# Side-chain replacements in an antibody Fv against Erv1

A tyrosine stands out from a loop in the ERV/ALR sulfhydryl oxidase domain of Erv1, a mitochondrial FAD-linked enzyme of Schizosaccharomyces pombe, and both chains of the starting antibody Fv gather around it. All structures and effects described here are predictions from models, and none has been checked by experiment.

Target sequence: RLPDVAELGRSTWTFLHAMAANFPKNPTPTQQNDMSSFLYNFSKFYPCWSCAEDLRIWMAKYGNSPRVDSRESLCEWICEAHNDVNERLGKPLFNCQVWSKKA

Starting Fv: VH: QVQLVQSGAEVKKPGSSVKVSCKASGGIFISYGISWVRQAPGQGLEYLGYIVPLLDLANYNEKFKGRVTITADKSTSTAYMELSSLRSEDTAVYYCARGRGSSSRGSYFMGVWGQGTMVTVSS VL: DVVMTQSPLSLPVTLGQPASISCRSSQSVVDSSGYTRLNWFQQRPGQSPRRLIYKASDRDSGVPDRFSGSGSGTDFTLKISRVEAEDVGVYYCMQIYDYTPTFGQGTKLEIK

Structure prediction before any mutation:
Amino acid sequence: RLPDVAELGRSTWTFLHAMAANFPKNPTPTQQNDMSSFLYNFSKFYPCWSCAEDLRIWMAKYGNSPRVDSRESLCEWICEAHNDVNERLGKPLFNCQVWSKKA
Amino acid sequence: QVQLVQSGAEVKKPGSSVKVSCKASGGIFISYGISWVRQAPGQGLEYLGYIVPLLDLANYNEKFKGRVTITADKSTSTAYMELSSLRSEDTAVYYCARGRGSSSRGSYFMGVWGQGTMVTVSS
Amino acid sequence: DVVMTQSPLSLPVTLGQPASISCRSSQSVVDSSGYTRLNWFQQRPGQSPRRLIYKASDRDSGVPDRFSGSGSGTDFTLKISRVEAEDVGVYYCMQIYDYTPTFGQGTKLEIK
């Protein structure tokens, strides 16, 4: 049985934060390109059409492209992406500056 | 480290178009937004727009209402800015700029600048 | 658009003395993630702009510690503790809180 939108969303954020926390501290150029491509393809194929489009619209805004130059940068970026979604949903927001330091 | 090298100075007539290139080297290209900023002689800085090559999507300052087109070529790591229907007030130095990756306290915004391209529009 | 207002627009300073440049935004530039999206740039005569400060107070790589940024919300300050000859140029604040970055008018720093 397929999860509903809320269950999928919770699982997805768990995955994305875990992925970012395990990204290399000093990624190679290949690792950086692969992560960028993964996040772009993720934004194309996520199985909630309006959610995926919203993410791509957000990523296209000034300053919101994936930051893949380090683990810390990626963790910060995932936090920012998560906050964009939470803001749309009226949920509490994280201070991403504090969040990224804990990674 | 990342360097941005722009195409050379241009002299244009009113009503024509100009296309300025910005080649990035020394790092990955696709995930960094490249922005364009201009500066008329003796004036301040003015934002034109930017592109994220990964997404092949550009965003524009509304002030330029369809006169500016920003593109990127991933195979050559080069961004382009084309300004059409040129007027004398478009005479300016045109800069490209990009974020510089860093730690969690780093900035993703305009940390690296090209050398500038003088565009002169005169009759 | 967020309007950035700098003062003074012209700042003559004696070598070795401090300088202070003010920047005010028409609205808060703290984003939903808690970042203050305010940058300071230096443009020396005949050169491209160079970023000095990001996130209101963090110095960019290679920027001397005599430069410091402070402020919050809508009121920001760039300070130079001891002005050197190489500091001559125009200083700009810039916000990137909204989707259209905007710059202050610039402050021209000169040695008197």

Binder positions carry H: for the heavy chain or L: for the light chain, and target residues have no prefix. Numbering runs sequentially along each chain.

The tyrosine is Y62, surrounded at the start by H:S35, H:Y50, H:F109, H:M110, L:I96 and L:P101. Nearby, H:L54 and H:L55 cover a largely hydrophobic patch of Y40, M59, A60 and P66. CDR-H3 reaches R67 and D69, while CDR-L1 faces the acidic E76, E80 and E87. Each candidate is built on and compared with the working design, the best so far.

## Candidate 1: G to S at position L:34

Adding a small hydroxyl side chain in CDR-L1 leaves the modelled interface about the same. The glycine only grazes N95 and Q97, and the serine finds no steady partner, so its hydroxyl appears to have little to offer here. The working design keeps glycine.

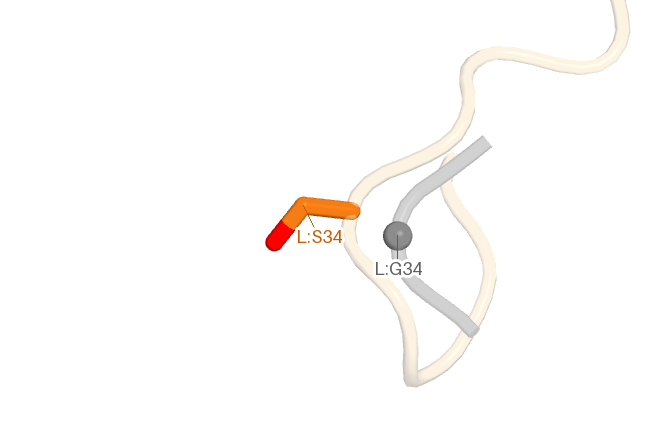
G to S at position L:34, with the old binder laid onto the new pose; close-ups show old side chains in gray, new ones in orange and target residues in blue, though none is near enough to draw here. These views use one predicted model apiece and draw its polar contacts as dashes; the text follows the consensus of the predictions, so the two can differ.

## Candidate 2: S to G at position H:102

Removing this CDR-H3 side chain improves the modelled interface, and the replacement is carried forward. The serine uses its backbone to hydrogen-bond to D69 and S73. Glycine retains the D69 bond, and elsewhere H:I30 comes to rest against N33. These contacts do not clearly explain the gain, though glycine's backbone freedom may help the loop settle.

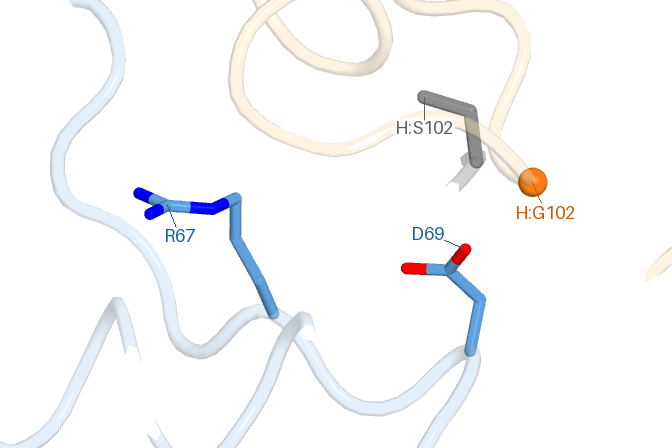
S to G at position H:102, with target R67 and D69.

## Candidate 3: I to N at position H:28, Y to L at H:50, L to M at H:54, S to E at L:33

Together these replacements are expected to reduce affinity greatly, and none is kept. In CDR-H1, H:N28 hydrogen-bonds to N33 but gives up the isoleucine's packing against P29 and Q32. In CDR-H2, H:L50 still meets Y62 but loses the tyrosine's bond to the G63 backbone. H:M54 stays on Y40 while shifting from S36 and P66 toward S37 and K44.

In CDR-L1, L:E33 keeps the N83 bond and adds bonds to C96 and Q97, yet brings negative charge near E80. Repulsion or a poorer heavy-chain fit could each contribute.

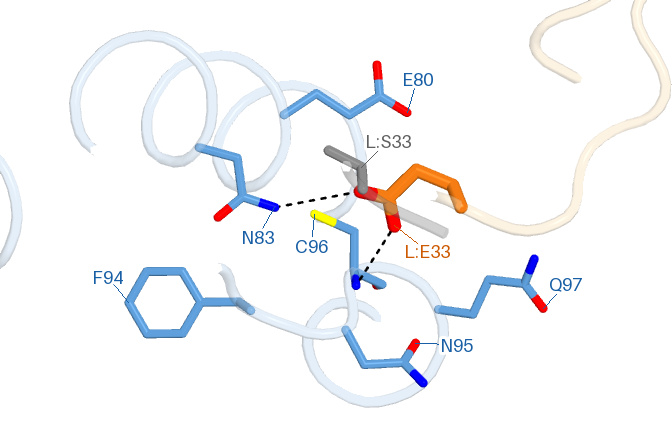
S to E at position L:33, with target E80, N83, C96 and Q97.

## Candidate 4: F to Y at position H:109

With a hydroxyl added to this CDR-H3 ring, predicted affinity is essentially unchanged. Phenylalanine lies against Y62, whereas tyrosine only brushes Y62 and G63. Gains elsewhere, including a hydrogen bond from L:K55 to Q97, come with lost packing at H:I28 and H:S35. The working design stays as it is.

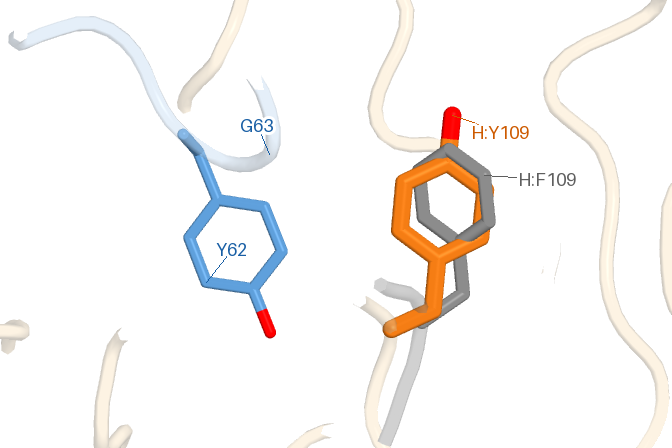
F to Y at position H:109, beside target Y62 and G63.

## Candidate 5: Y to R at position H:108, F to Y at H:109, S to N at L:33

This combination is expected to enhance affinity and becomes the working design. H:Y108 simply leans on R67. Arginine preserves that contact, hydrogen-bonds to the P66 backbone and forms a salt bridge with D69, which also gains a bond from H:Y32. A long cationic side chain plausibly suits a loop offering both a carbonyl and a carboxylate.

H:Y109 sits against Y62 as phenylalanine does. L:N33 keeps the serine's contacts with N83 and C96 and also reaches E80. The H:109 replacement is neutral alone, which points toward the other two without separating them.

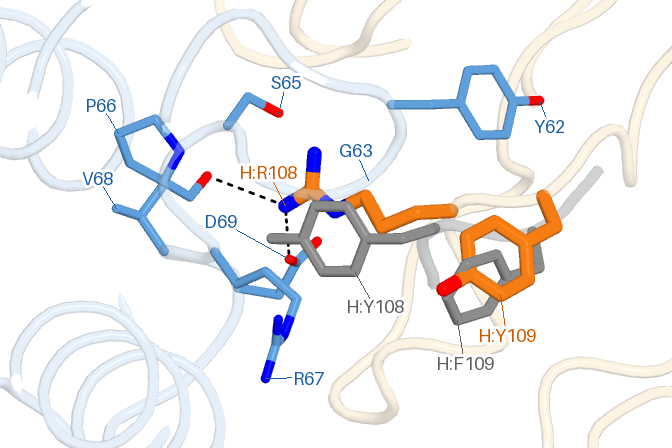
Y to R at position H:108 and F to Y at H:109, with target Y62, P66, R67 and D69.

## Candidate 6: G to A at position H:33, S to R at L:32, Y to W at L:99

Enlarging these side chains leaves the modelled interface level, and the set is not adopted. H:A33 in CDR-H1 reaches Y62, where glycine only skims S65. L:R32 turns faint contacts around E87 into salt bridges with D84 and E87. L:W99 in CDR-L3 covers A60 as well as K61. Losses elsewhere, including the bond from H:N59 to the A60 backbone, may offset these additions.

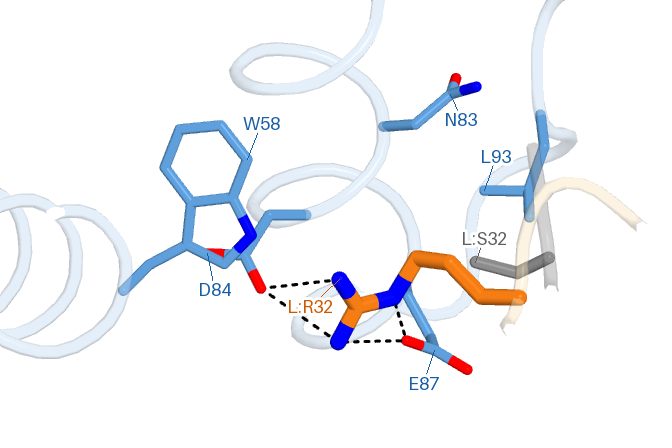
S to R at position L:32, with target W58, D84, E87 and L93.

## Candidate 7: I to N at position H:28, L to I at H:55, Y to S at L:97

The modelled interface probably deteriorates, so the working design stands. H:N28 again exchanges broad packing over P29, Q32 and N33 for a hydrogen bond to N33. H:I55 covers Y40, M59 and A60 as leucine does, and neither residue at L:97 steadily touches the target. H:R108 also loses its links to P66 and D69, so any cost could be local or indirect.

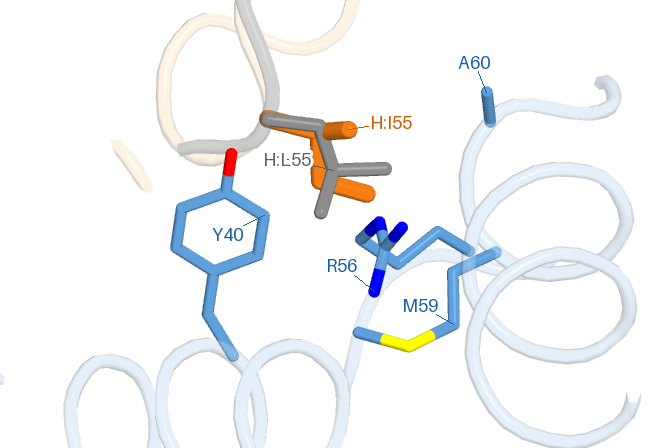
L to I at position H:55, with target Y40, R56, M59 and A60.

## Candidate 8: S to R at position L:32

On its own, this CDR-L1 arginine is expected to reduce affinity, though with some doubt, and is set aside. Serine makes only glancing contact with E87, L93 and F94, while arginine lies along L93 and pairs with D84 and E87. Across the interface, however, D69 loses both H:Y32 and H:R108. Local charge matching may come at the expense of the heavy chain's fit.

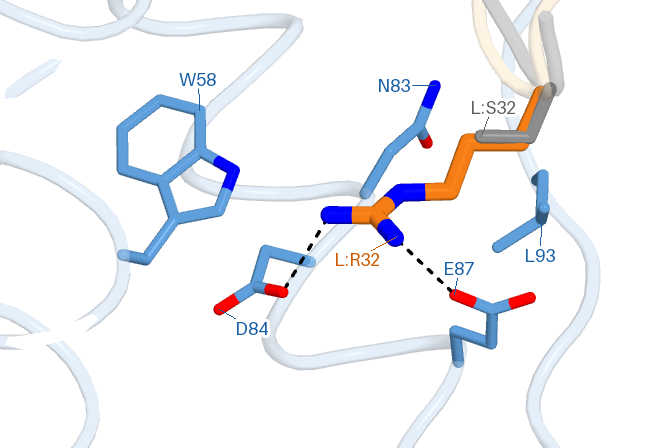
S to R at position L:32, near target N83, D84, E87 and L93.

## Candidate 9: I to N at position H:30, R to Y at H:108, N to S at L:33

Here the modelled interface deteriorates, and nothing is carried forward. H:I30 rests on N33 and S36, but the more polar asparagine hardly reaches N33. H:Y108 hydrogen-bonds to D69 and S73 in place of the arginine's D69 salt bridge and P66 backbone bond. L:S33 holds N83 without the packing against E80 and C96. Each position gives something up, so the loss cannot be assigned to one.

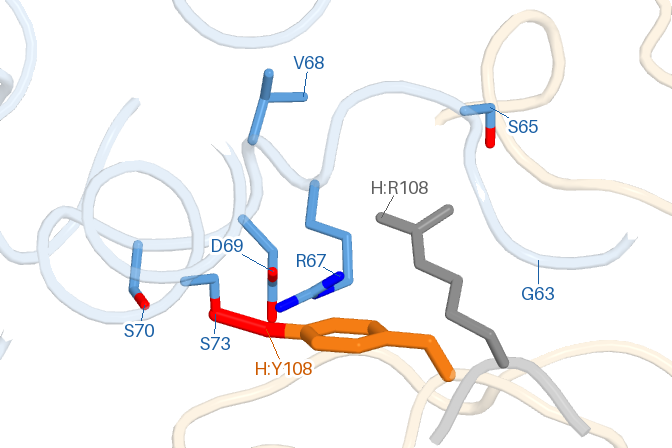
R to Y at position H:108, with target R67, D69 and S73.

## Candidate 10: R to K at position H:105

Exchanging one positive CDR-H3 residue for another makes little difference to predicted affinity, and arginine stays. It hydrogen-bonds to N64 and forms a salt bridge with E80, but lies near the similarly charged R67. Lysine has no lasting target contact. Relief of that repulsion, with new bonds from H:S103 to D69 and H:S104 to E72, may compensate.

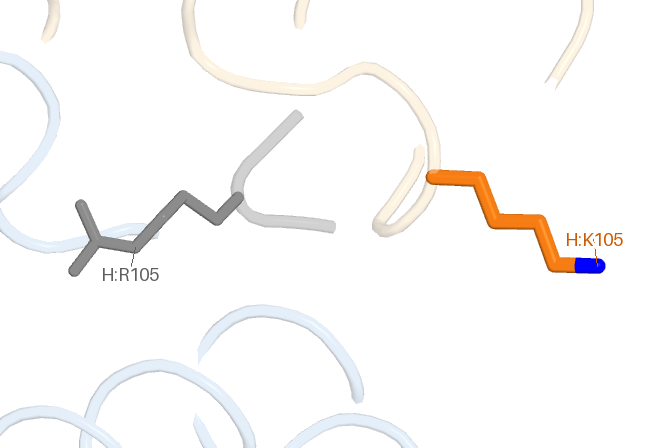
R to K at position H:105, with the old binder laid onto the new pose and no target residue close enough to draw.

## Candidate 11: L to Y at position H:54, L to F at H:55, Y to I at L:35

The modelled interface deteriorates sharply, and the candidate is dropped. Both new CDR-H2 rings still touch Y40, but H:Y54 leaves S36 and P66 for S37 and N41, and H:F55 leaves A60 for R56. They may be too bulky to sit where the leucines do.

In CDR-L1, L:Y35 hydrogen-bonds to E76 and E80 and contacts Q97. Isoleucine has no hydroxyl for those carboxylates and loses steady contact altogether. Either region could account for the decline.

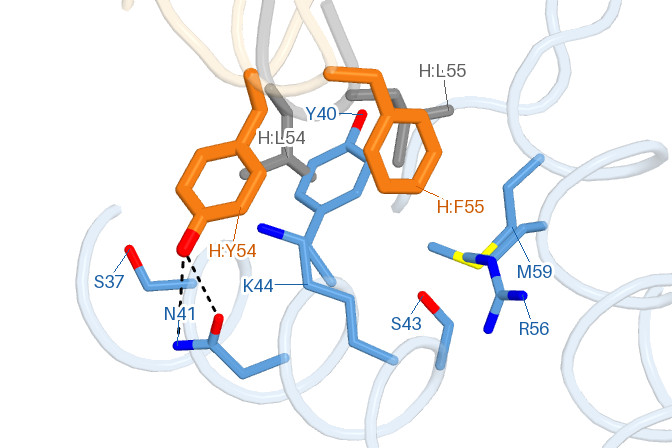
L to Y at position H:54 and L to F at H:55, with target S37, Y40, N41, R56 and M59.

## Candidate 12: G to A at position H:33, S to P at H:103, S to R at L:32, Y to S at L:97

Predicted affinity holds steady, and the working design is unchanged. H:A33 again reaches Y62, and H:P103 preserves the serine's backbone bond to S73, suggesting that the hydroxyl is dispensable. L:R32 gains salt bridges with D84 and E87 but approaches the positive K61, which may dilute their value. Position L:97 remains without a steady partner.

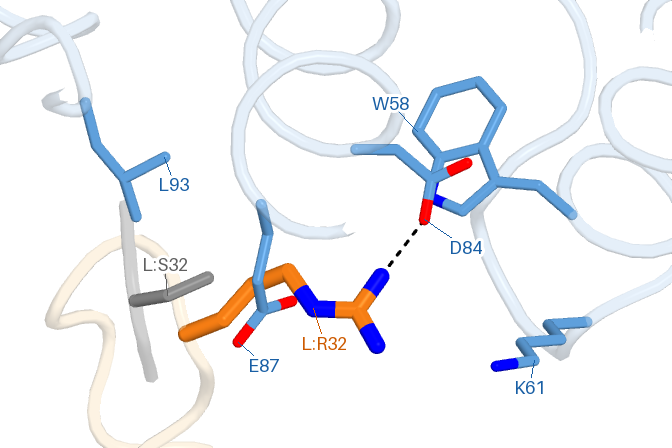
S to R at position L:32, with target K61, D84 and E87.

## Candidate 13: L to A at position H:57, N to V at L:33, P to M at L:101

The modelled interface neither improves nor deteriorates appreciably, so these replacements are left out. Shortening H:57 in CDR-H2 nearly removes its contact with A60. L:V33 trades the asparagine's contacts with E80, N83 and C96 for nonpolar contact with L93. In CDR-L3, methionine meets Y62 as proline does. These positions appear to allow some latitude.

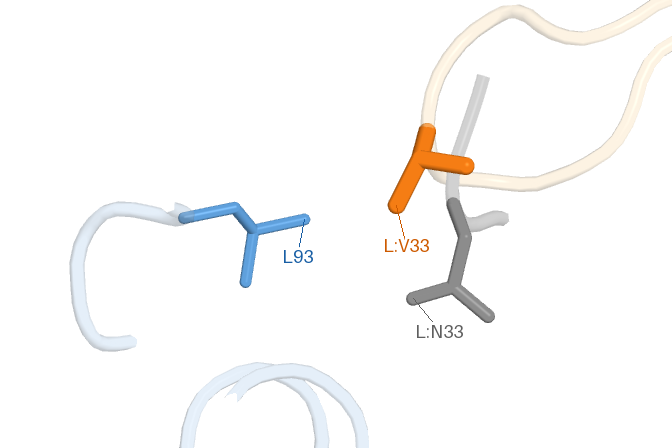
N to V at position L:33, with target L93 and the old binder laid onto the new pose.

## Candidate 14: G to A at position H:33, L to A at H:57, Y to W at L:99, P to V at L:101

The modelled interface improves, and all four replacements enter the working design. H:A33 adds a methyl group against Y62, while H:A57 largely withdraws from A60. The broad ring of L:W99 spans I57, A60 and K61, where tyrosine covers only K61. L:V101 maintains the contact with Y62.

Neighbouring L:D98 now forms a salt bridge with K61 and a backbone-to-backbone hydrogen bond with Y62. Removing proline may let CDR-L3 adjust, and the smaller H:57 may leave room for tryptophan. Since H:A33, H:A57 and L:W99 each also occur in neutral candidates, the credit belongs to the combination.

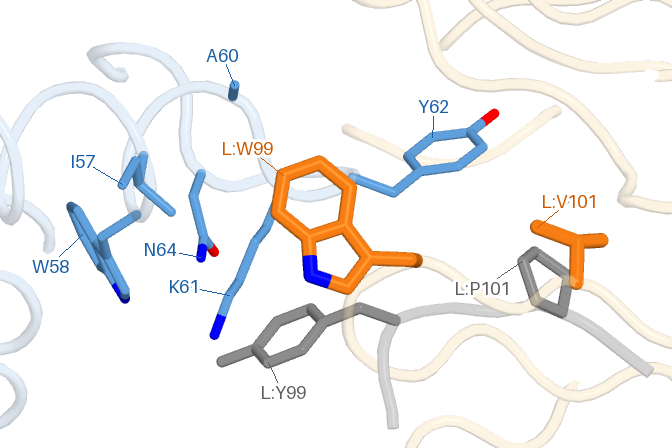
Y to W at position L:99 and P to V at L:101, with target I57, A60, K61 and Y62.

## Candidate 15: S to R at position L:32

In the updated working design, arginine leaves predicted affinity about where it is, and serine is retained. Serine now hydrogen-bonds to E87. Arginine substitutes salt bridges with D84 and E87, but H:I30 comes away from N33 and S36, and H:M110 from Y62. Once more, added charge pairs bring no net gain.

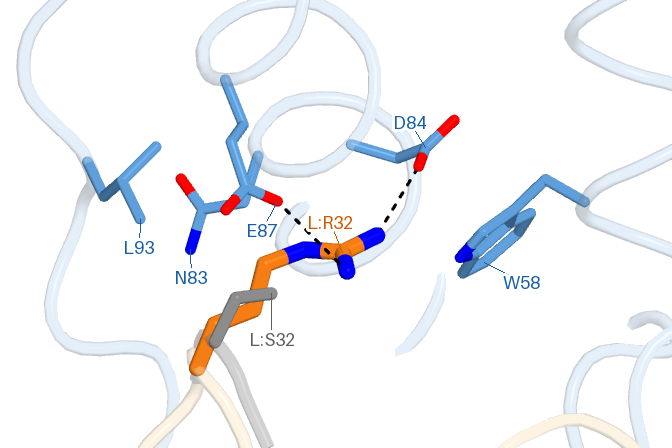
S to R at position L:32, alongside target D84, E87 and L93.

## Candidate 16: V to M at position L:101

A longer hydrophobic side chain in CDR-L3 gives an equivalent modelled interface, so valine remains. Both residues nestle against Y62, although H:M110 loses its own contact with that ring in this candidate. Valine appears to supply enough nonpolar surface already.

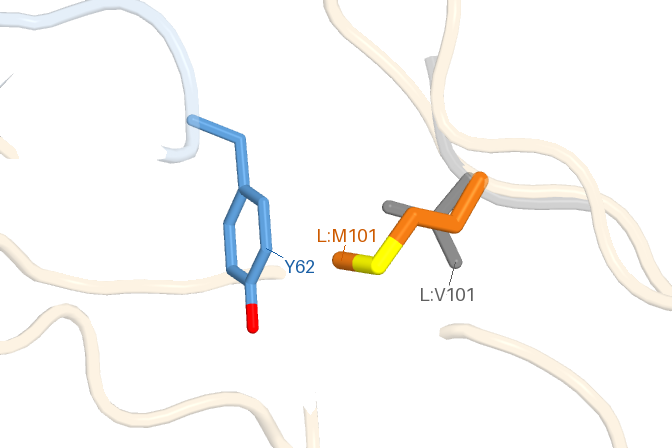
V to M at position L:101, beside target Y62.

## Candidate 17: R to P at position H:105, R to Y at H:108, D to N at L:58

No appreciable change in affinity is expected, and the set is not taken up. H:P105 rests against R67 and E76, losing both the E80 salt bridge and the like-charge approach to R67. H:Y108 keeps contacts with G63, S65 and R67 but loses those with P66 and D69. Position L:58 in CDR-L2 has no steady partner either way. Arginine at H:108 is therefore replaceable in this setting, perhaps because less positive charge crowds R67.

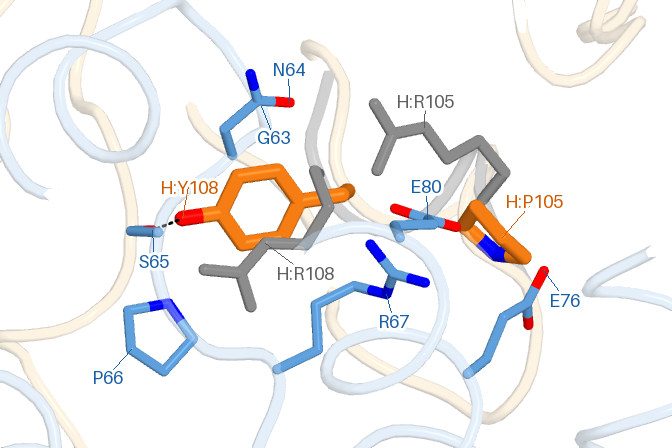
R to P at position H:105 and R to Y at H:108, with target S65, R67, E76 and E80.

## Candidate 18: N to Y at position L:33

An aromatic ring here leaves the modelled interface much as it is, and asparagine stays. Tyrosine exchanges the N83 hydrogen bond for one with W58 and spreads over W58, N83 and D84. Meanwhile H:G102 loses its backbone bonds to D69 and S73, possibly cancelling the value of the extra surface.

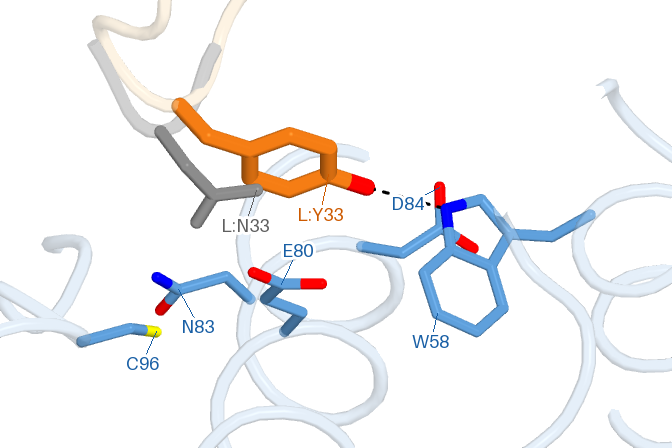
N to Y at position L:33, with target W58, N83 and D84.

## Candidate 19: G to S at position H:102, S to G at H:103, I to V at L:96

Predicted affinity is about the same, and the working design is retained. H:S102 loses the glycine's backbone bonds to D69 and S73, although H:S104 picks up S73. Position H:103 touches the target only lightly in either form, and L:V96 preserves the contact with Y62. Read beside candidate 2, this suggests that glycine at either neighbouring position may provide useful flexibility.

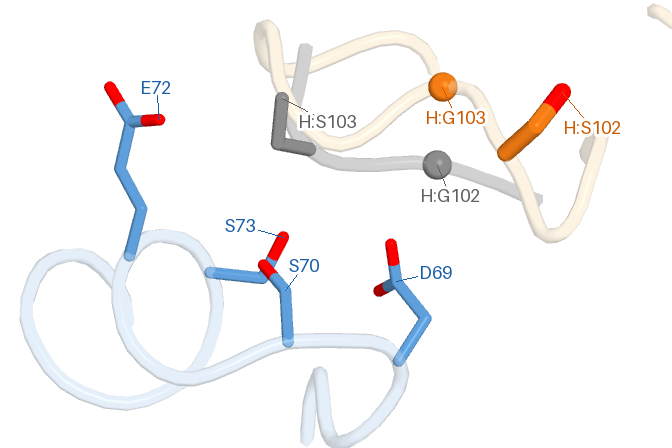
G to S at position H:102 and S to G at H:103, with target D69, S70, E72 and S73.

## The resulting design

Candidate 14 is the best overall, with a confidently modelled interface that improves greatly on the start. It carries H:G102 from candidate 2, then H:R108, H:Y109 and L:N33 from candidate 5, and its own H:A33, H:A57, L:W99 and L:V101.

Final Fv: VH: QVQLVQSGAEVKKPGSSVKVSCKASGGIFISYAISWVRQAPGQGLEYLGYIVPLLDAANYNEKFKGRVTITADKSTSTAYMELSSLRSEDTAVYYCARGRGGSSRGSRYMGVWGQGTMVTVSS VL: DVVMTQSPLSLPVTLGQPASISCRSSQSVVDSNGYTRLNWFQQRPGQSPRRLIYKASDRDSGVPDRFSGSGSGTDFTLKISRVEAEDVGVYYCMQIYDWTVTFGQGTKLEIK

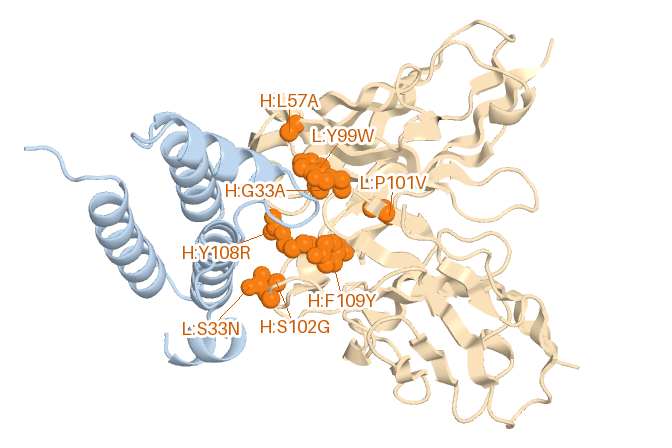
The whole final complex, with the target in pale blue, the binder in pale orange and side chains that differ from the start as orange spheres.

## What this target wants from a binder

The predictions favor enclosing Y62 with both chains. Aromatic H:Y50 and H:Y109, small H:A33 and H:S35, and nonpolar H:M110, L:I96 and L:V101 line that pocket. Beside it, the favored combination places a broad ring at L:99 over I57, A60 and K61, and an acid at L:98 against K61.

On the flanks, the models favor aliphatic side chains at H:28 and H:30 around N33, leucines at H:54 and H:55 against Y40, and a tyrosine at L:35 bonding to E76 and E80. Near D69 they favor glycine at or next to H:102, and a large hydrogen-bonding residue at H:108. Arginine fills that role in the best design, with tyrosine comparable in one combination.

The predictions argue for caution with asparagine at H:28 or H:30, leucine at H:50, methionine at H:54, aromatics at H:54 and H:55, glutamate at L:33 and isoleucine at L:35, although each is seen only within a group of replacements. Several uncharged residues are tolerated at L:33, as is methionine at L:101. Arginine at L:32 repeatedly forms salt bridges without enhancing predicted affinity, so a new contact is best judged together with what the rest of the interface gives up.